User: The target is a DNA-binding MarR family transcriptional regulator from Actinomycetes.

Target sequence: MTSPAPDLATNLRVATLRLSRRLRRELVSSCTESQYAVLAALVHVGPLSPGELAERERVQAPSMTRTVAALEDVGLVARTKHPTDGRGVVVTITDAGREVVAETKRRRNAWLNQALAGLSEDERDTVARAAEILRRMTEG

Starting nanobody, numbered sequentially rather than by an antibody scheme: QLQLVESGGGLVQAGGSMRLSCAASRNVGFILLGWHRQAPGKQRELVAKIVVTQTTYADSVKGRFTISRDNTKNTVYLQMNSLKVEDTAVYYCAAYELSPKETYWGQGTQVTVSS

This is the structural model for those sequences.
């Protein structure tokens, strides 16, 4: 008697979600994944309006407003006047916010490097190729 | 349940120096941390804040106070130099949670600067 093996989609979903949960443990402790995503977007793209952030993160505008307010209250972002829309605002990252992103990356990579060190050379090669494929699948 | 315990306060003459310490009950190496103070009859105000290595100071203490942390001891410090009578206050250590948004406070330590 054999049990059906999970298909590739199931295995991929479970594995990637578990990896994501493990990497979440390396966030700066006062920061959620949603809050981190905002900081990372501002580092990568530069200043964005709350509406642009909401679209980018695929969340409703009230949720993004709360996220930005929480980050601004502790000094990780700032809201300033939109340079060309007098009624609008843009969200900019502060030096403290940049440091949160950099430290989170450092901690996540430190854990990943330790985990990768326990793999065989063939396994590391396979993970490297898988990472490239996953990046293509999610970037569109 | 994060617990914060301040120490190092007391009486000091104007122009003097003092170092406050805040010991945390667990690892705070990657938590947003700060010091606040409350003078008699006034609202509690931010004195200094540290995020990883980035520091922010109230204008009234810039150049005189330095916040730092020692992650191996789970401790944050406030070095206070060139103290003024106006620095007299209860000083509170704070840790900031972003979600839910909460601030954890220590019990406070009295700093009294005499002329």
């Amino acid at each position: 008697m054999t049990s059906p093996a999970p298909d590739l989609a199931t295995n991929l979903r479970v594995a990637t979600l578990r990896l994501s949960r493990r990497l979440r443990r390396e966030l700066v402790s006062s920061c959620t994944e949603s809050q981190y995503a905002v900081l990372a977007a501002l580092v990568h793209v530069g200043p964005l309006s709350p509406g642009e952030l909401a679209e980018r993160e695929r969340v409703q505008a009230p949720s993004m407003t709360r996220t930005v307010a929480a980050l601004e209250d502790v000094g990780l972002v700032a809201r300033t006047k939109h340079p060309t829309d007098g009624r609008g605002v843009v969200v900019t990252i502060t030096d403290a916010g940049r440091e949160v992103v950099a430290e989170t990356k450092r901690r996540r990579n430190a854990w990943l490097n330790q985990a990768l060190a326990g793999l065989s050379e063939d396994e590391r090669d396979t993970v490297a190729r898988a990472a490239e494929i996953l990046r293509r699948m999610t970037e569109g | 349940q994060l617990q914060l315990v301040e120490s190092g306060g007391g009486l000091v003459q104007a122009g003097g120096s003092m170092r406050l310490s805040c010991a945390a009950s667990r690892n705070v190496g990657f938590i947003l941390l700060g010091w606040h103070r409350q003078a008699p009859g006034k609202q509690r105000e931010l004195v200094a804040k540290i995020v990883v290595t980035q520091t922010t100071y109230a204008d009234s203490v810039k150049g005189r106070f330095t916040i730092s942390r020692d992650n191996t001891k789970n401790t944050v410090y406030l070095q206070m130099n060139s103290l003024k009578v106006e620095d007299t206050a209860v000083y509170y250590c704070a840790a900031y949670e972003l979600s839910p948004k909460e601030t954890y406070w220590g019990q406070g330590t009295q700093v009294t600067v005499s002329s």

Advisor: Every structure and outcome here is a model's prediction, not an experimental measurement.

User: Does the binder with Gln54Tyr, Leu98His and Ser99Asn bind the target less well than the starting design?

Advisor: No, it is predicted to bind about as well, in a shifted pose. In CDR2, Gln54 meets target Asp95, Ala96 and Glu99, whereas tyrosine lies against Val74 and Gly75. In CDR3, Leu98 contacts target Cys31, Gln35 and Val74, whereas histidine follows Ser29 to Thr32. Binder residue 99 stays peripheral. The exchanges seem to balance, and the starting design remains the incumbent.

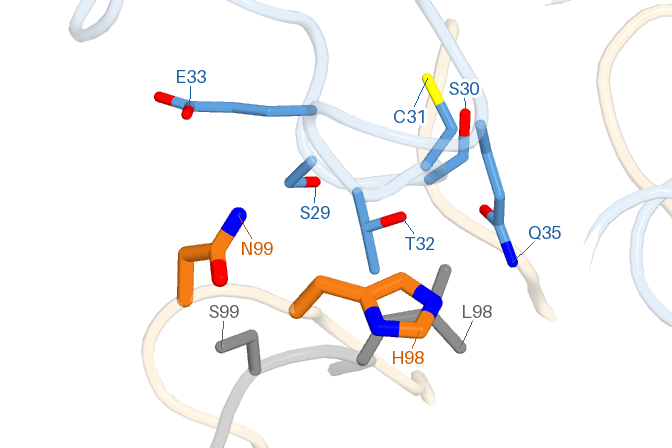
Leu98His and Ser99Asn by target Ser29 to Glu33, with the old binder laid onto the new pose, old side chains gray, new ones orange and target residues blue. Here and below, any dashes link polar atoms that lie close in one sampled model; the text counts only contacts that most of the models share.

User: Does combining Leu32Ser, Thr53Tyr and Gln54Trp help or hurt?

Advisor: It hurts predicted binding. In the incumbent, Leu32 of CDR1 rests against target Val74, while binder Thr53 and Gln54 hydrogen-bond to target Glu99. The variant has no reliable pose, so lost hydrophobic contact and crowding by the new rings are only possible explanations.

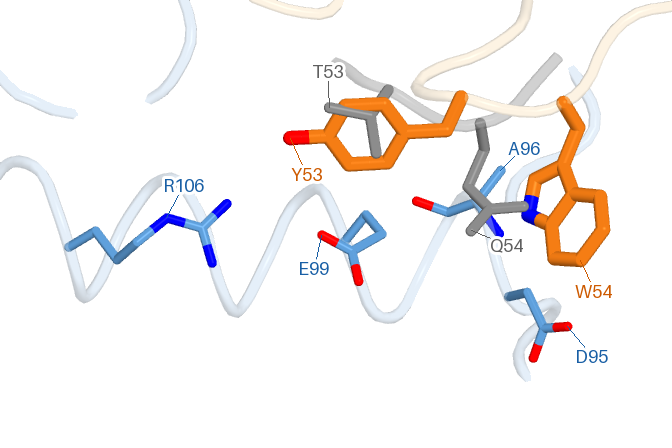
Gln54Trp and Thr53Tyr with target Asp95, Ala96, Glu99 and Arg106.

User: Can you tell me whether Tyr96Ser with Leu98Trp damages the interface?

Advisor: Yes, modelled binding likely suffers. Binder Tyr96 only grazes target Val74, but Leu98 sits against the target's Cys31 and Val74. Tryptophan may be too large there, or serine may support CDR3 less well; the variant's placement is too uncertain to say.

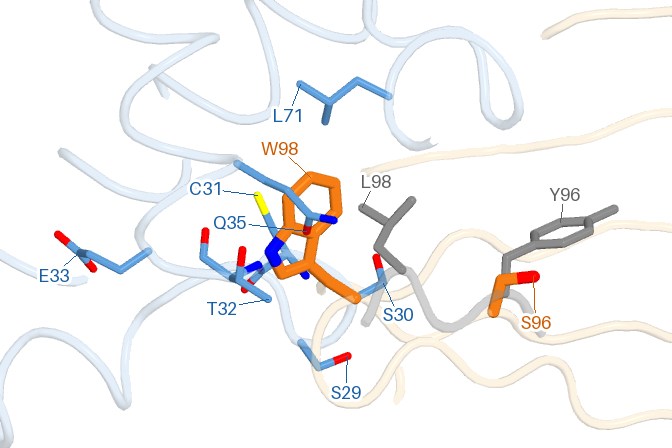
Leu98Trp and Tyr96Ser, laid onto the earlier pose, with target Ser29 to Glu33, Gln35 and Leu71.

User: If Val51Trp and Thr53His were made, would you call the result a stronger or weaker binder?

Advisor: Weaker, by prediction, with no dependable pose. The binder's Val51 fits against target Leu76 and Ala96, a nonpolar spot that may lack room for tryptophan. Replacing Thr53 also removes a hydroxyl suited to the carboxylate of target Glu99.

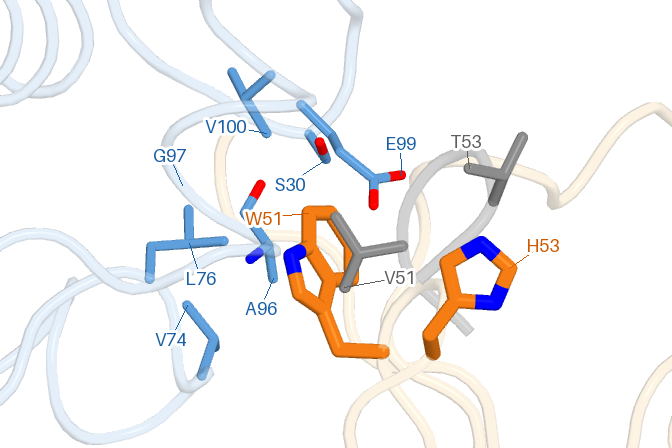
Val51Trp and Thr53His with target Val74, Leu76, Ala96 and Glu99.

User: Does the variant with Phe30Tyr and Lys101Asn bind less well than the incumbent?

Advisor: Yes, less well in the model, which cannot place it with confidence. Phe30 in CDR1 lies against target Val28, Glu103 and Arg107, where an added hydroxyl may be hard to accommodate. Lys101 in CDR3 forms a salt bridge with target Asp73, which neutral asparagine cannot do. Either replacement could be responsible.

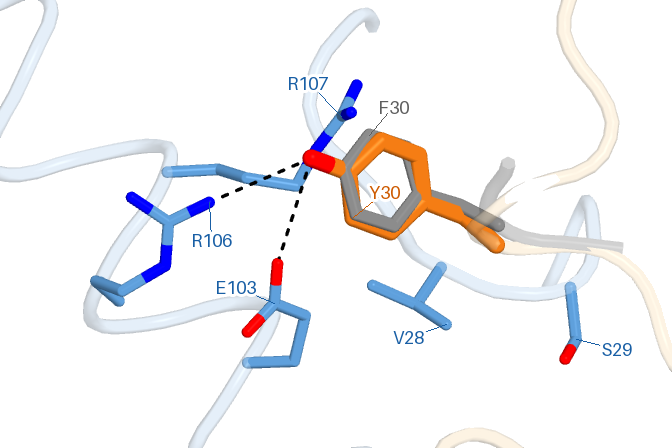
Phe30Tyr with target Val28, Ser29, Glu103 and Arg107.

User: Does Thr53Tyr with Glu97His help or hurt?

Advisor: It is expected to hurt. Binder Thr53 hydrogen-bonds to target Glu99, and tyrosine would hold its hydroxyl much farther out. Glu97 in CDR3 only brushes target Ser29 and Ser30, though replacing it alters the loop's charge. No trustworthy pose emerges to show new contacts.

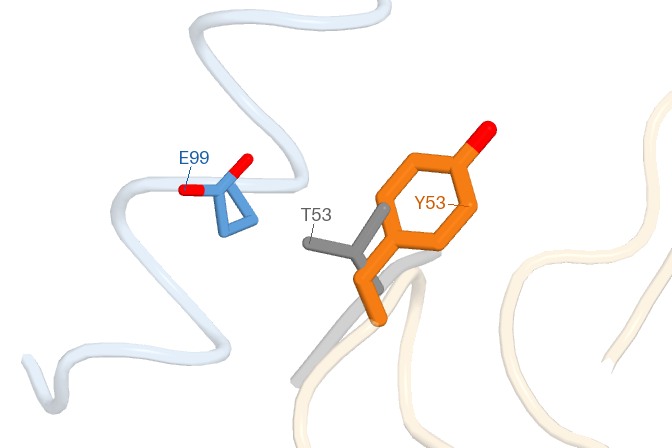
Thr53Tyr with target Glu99.

User: Would Thr53Ser, Gln54Val and Lys101Glu damage the interface?

Advisor: Yes, predicted binding likely suffers, and the pose is unresolved. Serine keeps a hydroxyl, but valine lacks the reach of Gln54 toward target Asp95, Ala96 and Glu99. Glutamate puts a negative charge where lysine pairs with target Asp73, so repulsion is plausible, though this step does not isolate it.

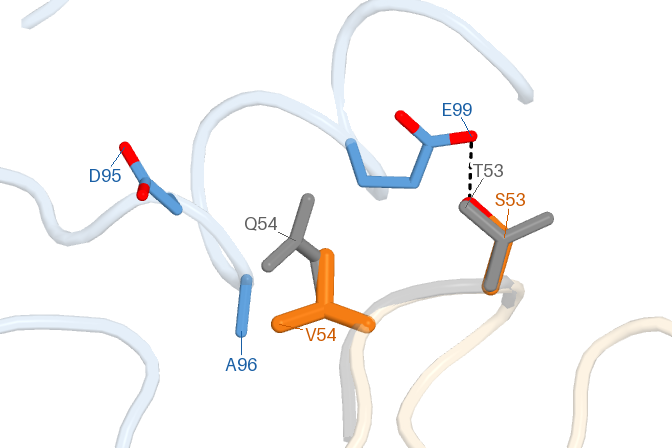
Gln54Val and Thr53Ser with target Asp95, Ala96 and Glu99.

User: With Leu32Arg and Thr53His, would you call the binder stronger or weaker?

Advisor: Weaker, as computed. Arginine brings a long, charged side chain to the spot where Leu32 meets the target's nonpolar Val74, and histidine may not reproduce threonine's bonding to target Glu99. Both are inferences from the old contacts, since the variant cannot be reliably positioned.

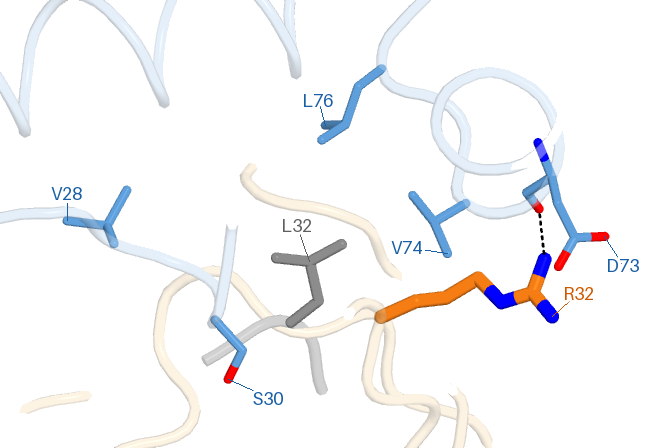
Leu32Arg with target Val28, Ser30, Asp73, Val74 and Leu76.

User: Does the variant with Gly29His and Leu33Met bind less well than the incumbent?

Advisor: No, it is predicted to bind far better, and it becomes the incumbent. Neither CDR1 position touches the target steadily before or after, so direct contacts do not explain the gain. The pose shifts: binder Phe30 gains contact with target Ser29, Glu99 and Val100, while losing Arg107 and its backbone-to-backbone bond with Ser29. Binder Val52 leaves target Glu103. The replacements may act by reshaping the loop, as histidine allows less backbone freedom than glycine.

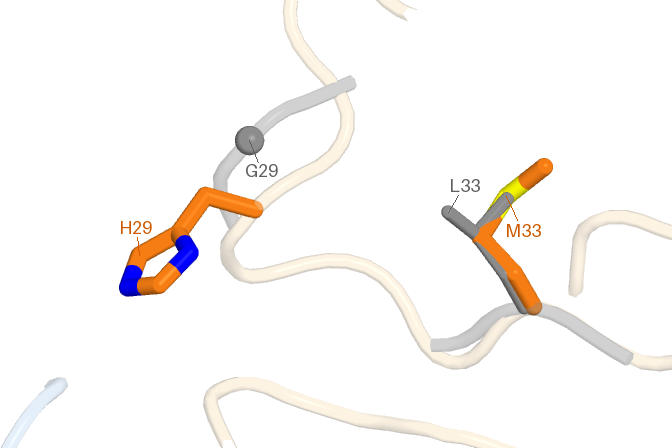
Gly29His and Leu33Met, with the old binder laid onto the new pose.

User: Does adding Val51Leu and Leu98Asn help or hurt?

Advisor: It helps predicted binding, and both are carried forward. Val51 touches target Ala96, whereas the longer leucine reaches Ser30, Val74 and Leu76 as the pose moves again. Leu98 lies against target Cys31, Gln35, Ala70 and Val74; asparagine instead sits by Ser30 and Thr32, pairs backbones with Ser29 and hydrogen-bonds to the Ser30 backbone. Leucine seems to suit the nonpolar patch, and the amide the exposed loop.

Elsewhere, binder His29 gains a hydrogen bond to target Glu99, and binder Lys49 a salt bridge with target Asp73. The backbone bond of binder Phe30 moves from target Ser29 to Ser30, which loses its bond to binder Glu97. Neither replacement can take the credit alone.

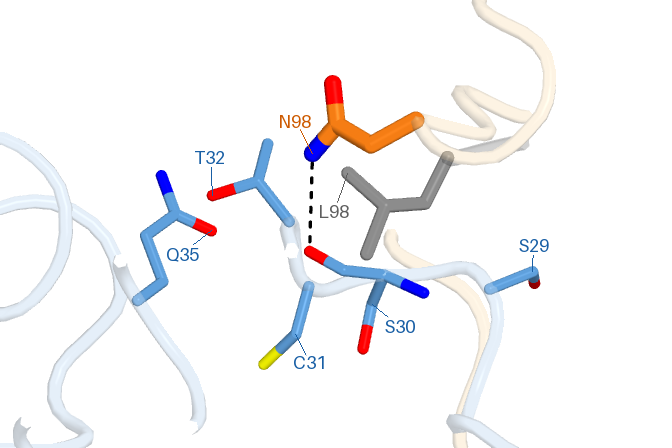
Leu98Asn by target Ser29 to Thr32 and Gln35, with the old binder laid onto the new pose.

User: Can you tell me whether His29Tyr, Leu32Tyr and Val52Ala damage the interface?

Advisor: Yes, modelled binding likely suffers greatly, and no credible pose remains. In the incumbent, His29 bonds to target Glu99, Leu32 touches target Val74, and Val52 meets target Ala96 and Glu99. The tyrosines may be too bulky to preserve those contacts, and alanine too short.

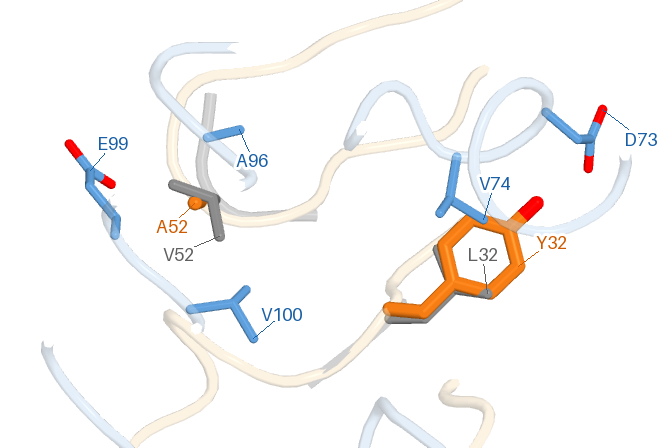
Val52Ala and Leu32Tyr with target Asp73, Val74, Ala96, Glu99 and Val100.

User: Would Phe30Ala and Leu51Gly make a stronger or weaker binder?

Advisor: Far weaker, by prediction. The ring of binder Phe30 spans target Val28, Glu99, Val100 and Glu103, while binder Leu51 covers target Ser30, Val74 and Leu76. The variant's pose is uncertain, but cutting back both side chains probably removes much of the buried nonpolar surface.

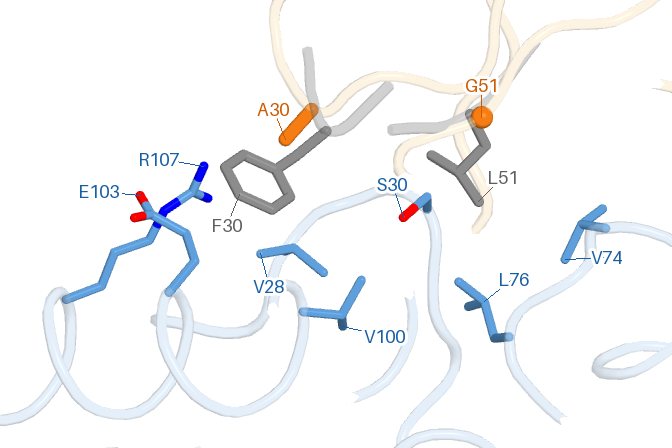
Phe30Ala and Leu51Gly, laid onto the earlier pose, with target Val28, Val74, Leu76, Val100 and Glu103.

User: Does the variant with Thr53Ser, Gln54Leu and Asn98Leu bind less well than the incumbent?

Advisor: Yes, far less well in the prediction. Leu98 keeps the backbone pairing with target Ser29 and touches Cys31 and Thr32, but cannot make asparagine's side-chain bond to the Ser30 backbone. Binder residue 53 stays marginal, and residue 54 trades target Ala96 for Val74. New bonds from binder Ser99 to the backbone of target Ser29 and Cys31 evidently do not compensate. The missing amide is a reasonable suspect, though it is not changed alone.

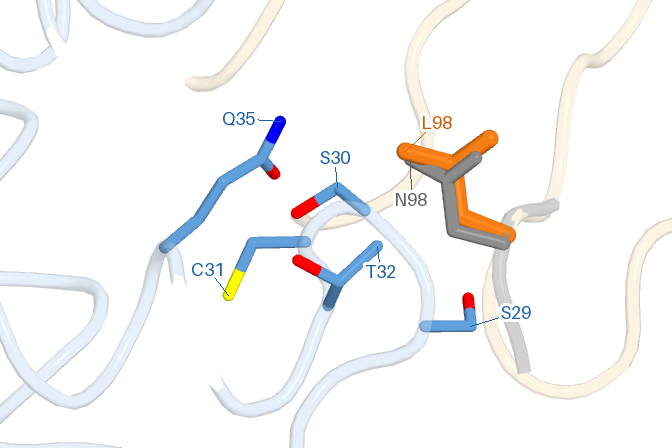
Asn98Leu with target Ser29 to Thr32 and Gln35.

User: Does Thr53Gly with Gln54His help or hurt?

Advisor: Neither; predicted binding is about the same, and the incumbent stays. Thr53 by now only skims target Ala96 and Glu99, so glycine, which makes no steady contact, probably has little to lose. Histidine keeps glutamine's contact with target Gly75 and exchanges Ala96 for Val74.

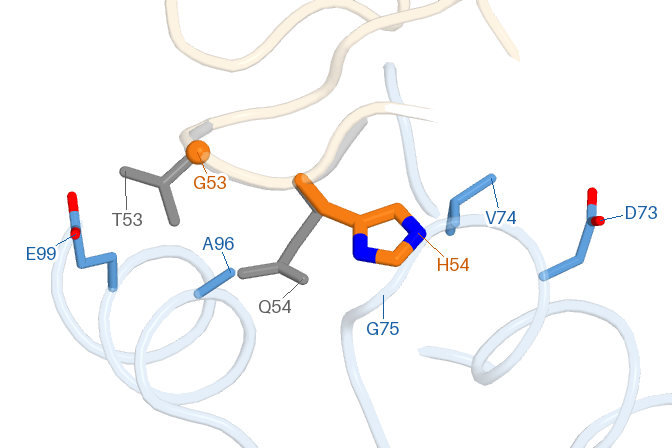
Gln54His and Thr53Gly with target Val74, Gly75, Ala96 and Glu99.

User: Would Phe30Gln with Gln54Gly damage the interface?

Advisor: Yes, computed binding likely suffers severely, with no settled pose. Polar glutamine is probably a poor substitute for a ring lying against target Val28 and Val100. Glycine also removes the side chain at binder position 54, beside target Gly75 and Ala96, and may loosen CDR2.

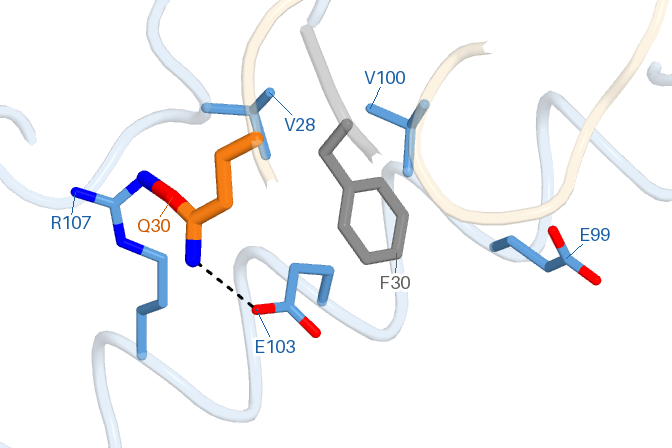
Phe30Gln with target Val28, Glu99, Val100, Glu103 and Arg107.

User: If Phe30Leu and Asn98Glu were made, would the binder be stronger or weaker?

Advisor: Much weaker, as modelled. Leu30 keeps the backbone bond to target Ser30 and the contact with Glu103, but loses Val28, Glu99 and Val100, suggesting that a smaller hydrophobe cannot fill the ring's place. Binder Glu98 still pairs with target Ser29 and touches Ser30 and Cys31, but loses Thr32 and the bond to the Ser30 backbone, perhaps because a carboxylate cannot donate one. Both replacements may contribute.

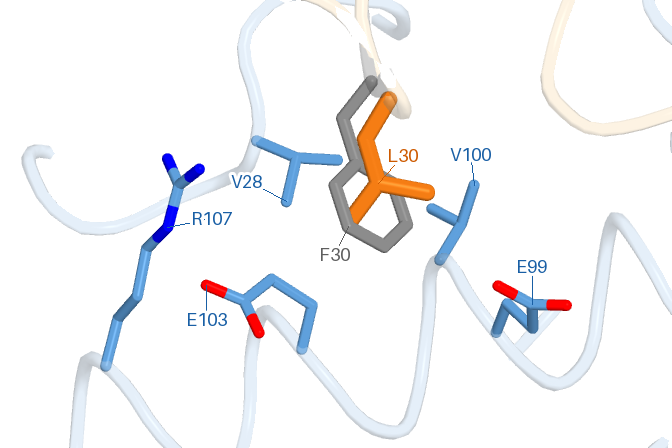
Phe30Leu with target Val28, Glu99, Val100, Glu103 and Arg107.

User: Does the variant with Gln54His, Tyr57Asp and Tyr96Leu bind less well than the incumbent?

Advisor: No, it is predicted to bind better, and it takes over as incumbent. His54 lies against target Val74 and Gly75, where glutamine meets Gly75 and Ala96, but the same change brings no gain alongside Thr53Gly. Binder positions 57 in CDR2 and 96 in CDR3 have no lasting target contact before or after. The contacts therefore leave this improvement unexplained.

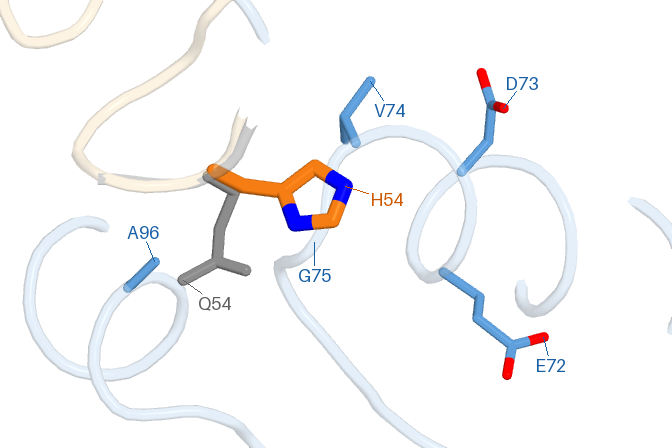
Gln54His with target Glu72 to Gly75 and Ala96.

User: Does Leu51Ile with Thr56Tyr help or hurt?

Advisor: It hurts predicted binding badly. Leu51 fits against target Ser30, Val74 and Leu76, whereas isoleucine only grazes the first two. In CDR2, Thr56 lightly touches target Asp73, and tyrosine finds no steady partner. Isoleucine's branching nearer the backbone may spoil the fit, although an effect of the tyrosine cannot be excluded.

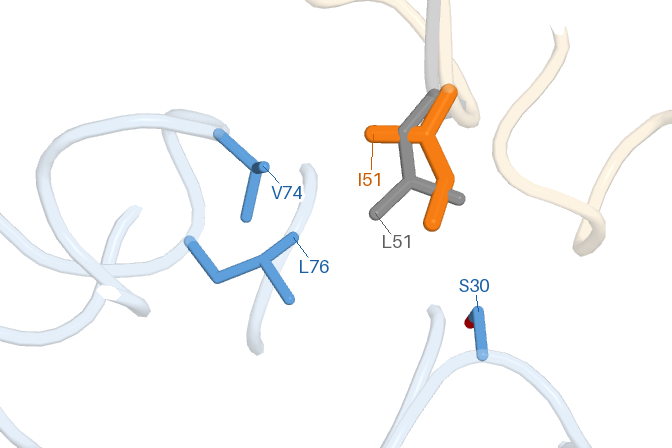
Leu51Ile with target Ser30, Val74 and Leu76.

User: Which design is best overall?

Advisor: It is the incumbent carrying Gly29His, Leu33Met, Val51Leu, Gln54His, Tyr57Asp, Tyr96Leu and Leu98Asn. It is predicted to bind far better than the starting design, with a confidently modelled interface.

Its sequence: QLQLVESGGGLVQAGGSMRLSCAASRNVHFILMGWHRQAPGKQRELVAKILVTHTTDADSVKGRFTISRDNTKNTVYLQMNSLKVEDTAVYYCAALENSPKETYWGQGTQVTVSS

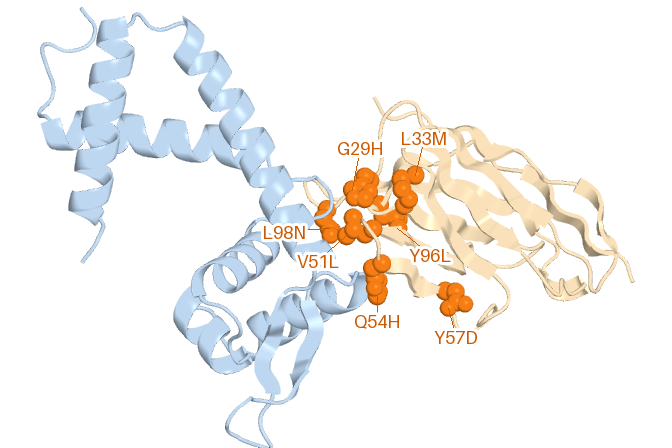
The whole final complex, with the target pale blue, the binder pale orange and side chains that differ from the start as orange spheres.

User: What does this target want from a binder?

Advisor: The predictions favor a closely fitted hydrophobic center: phenylalanine at binder position 30 against target Val28 and the helix bearing Val100, leucine at 51 against target Val74 and Leu76, leucine at 32 on target Val74, and valine at 52 on target Ala96. Around it they favor polar partners, with binder Asn98 and Ser99 bonding to the backbone of the target's Ser29 loop, His29 to target Glu99, and a positive Lys49 facing target Asp73. Binder positions 53 and 54 tolerate some change, and residues without direct contacts can matter too.

They disfavor variants that shrink Phe30 or make it polar, put glycine, isoleucine or tryptophan at 51, put polar or bulky residues at 32, or swap Asn98 for leucine or glutamate. Because every step combines replacements, these preferences for single positions remain inferences.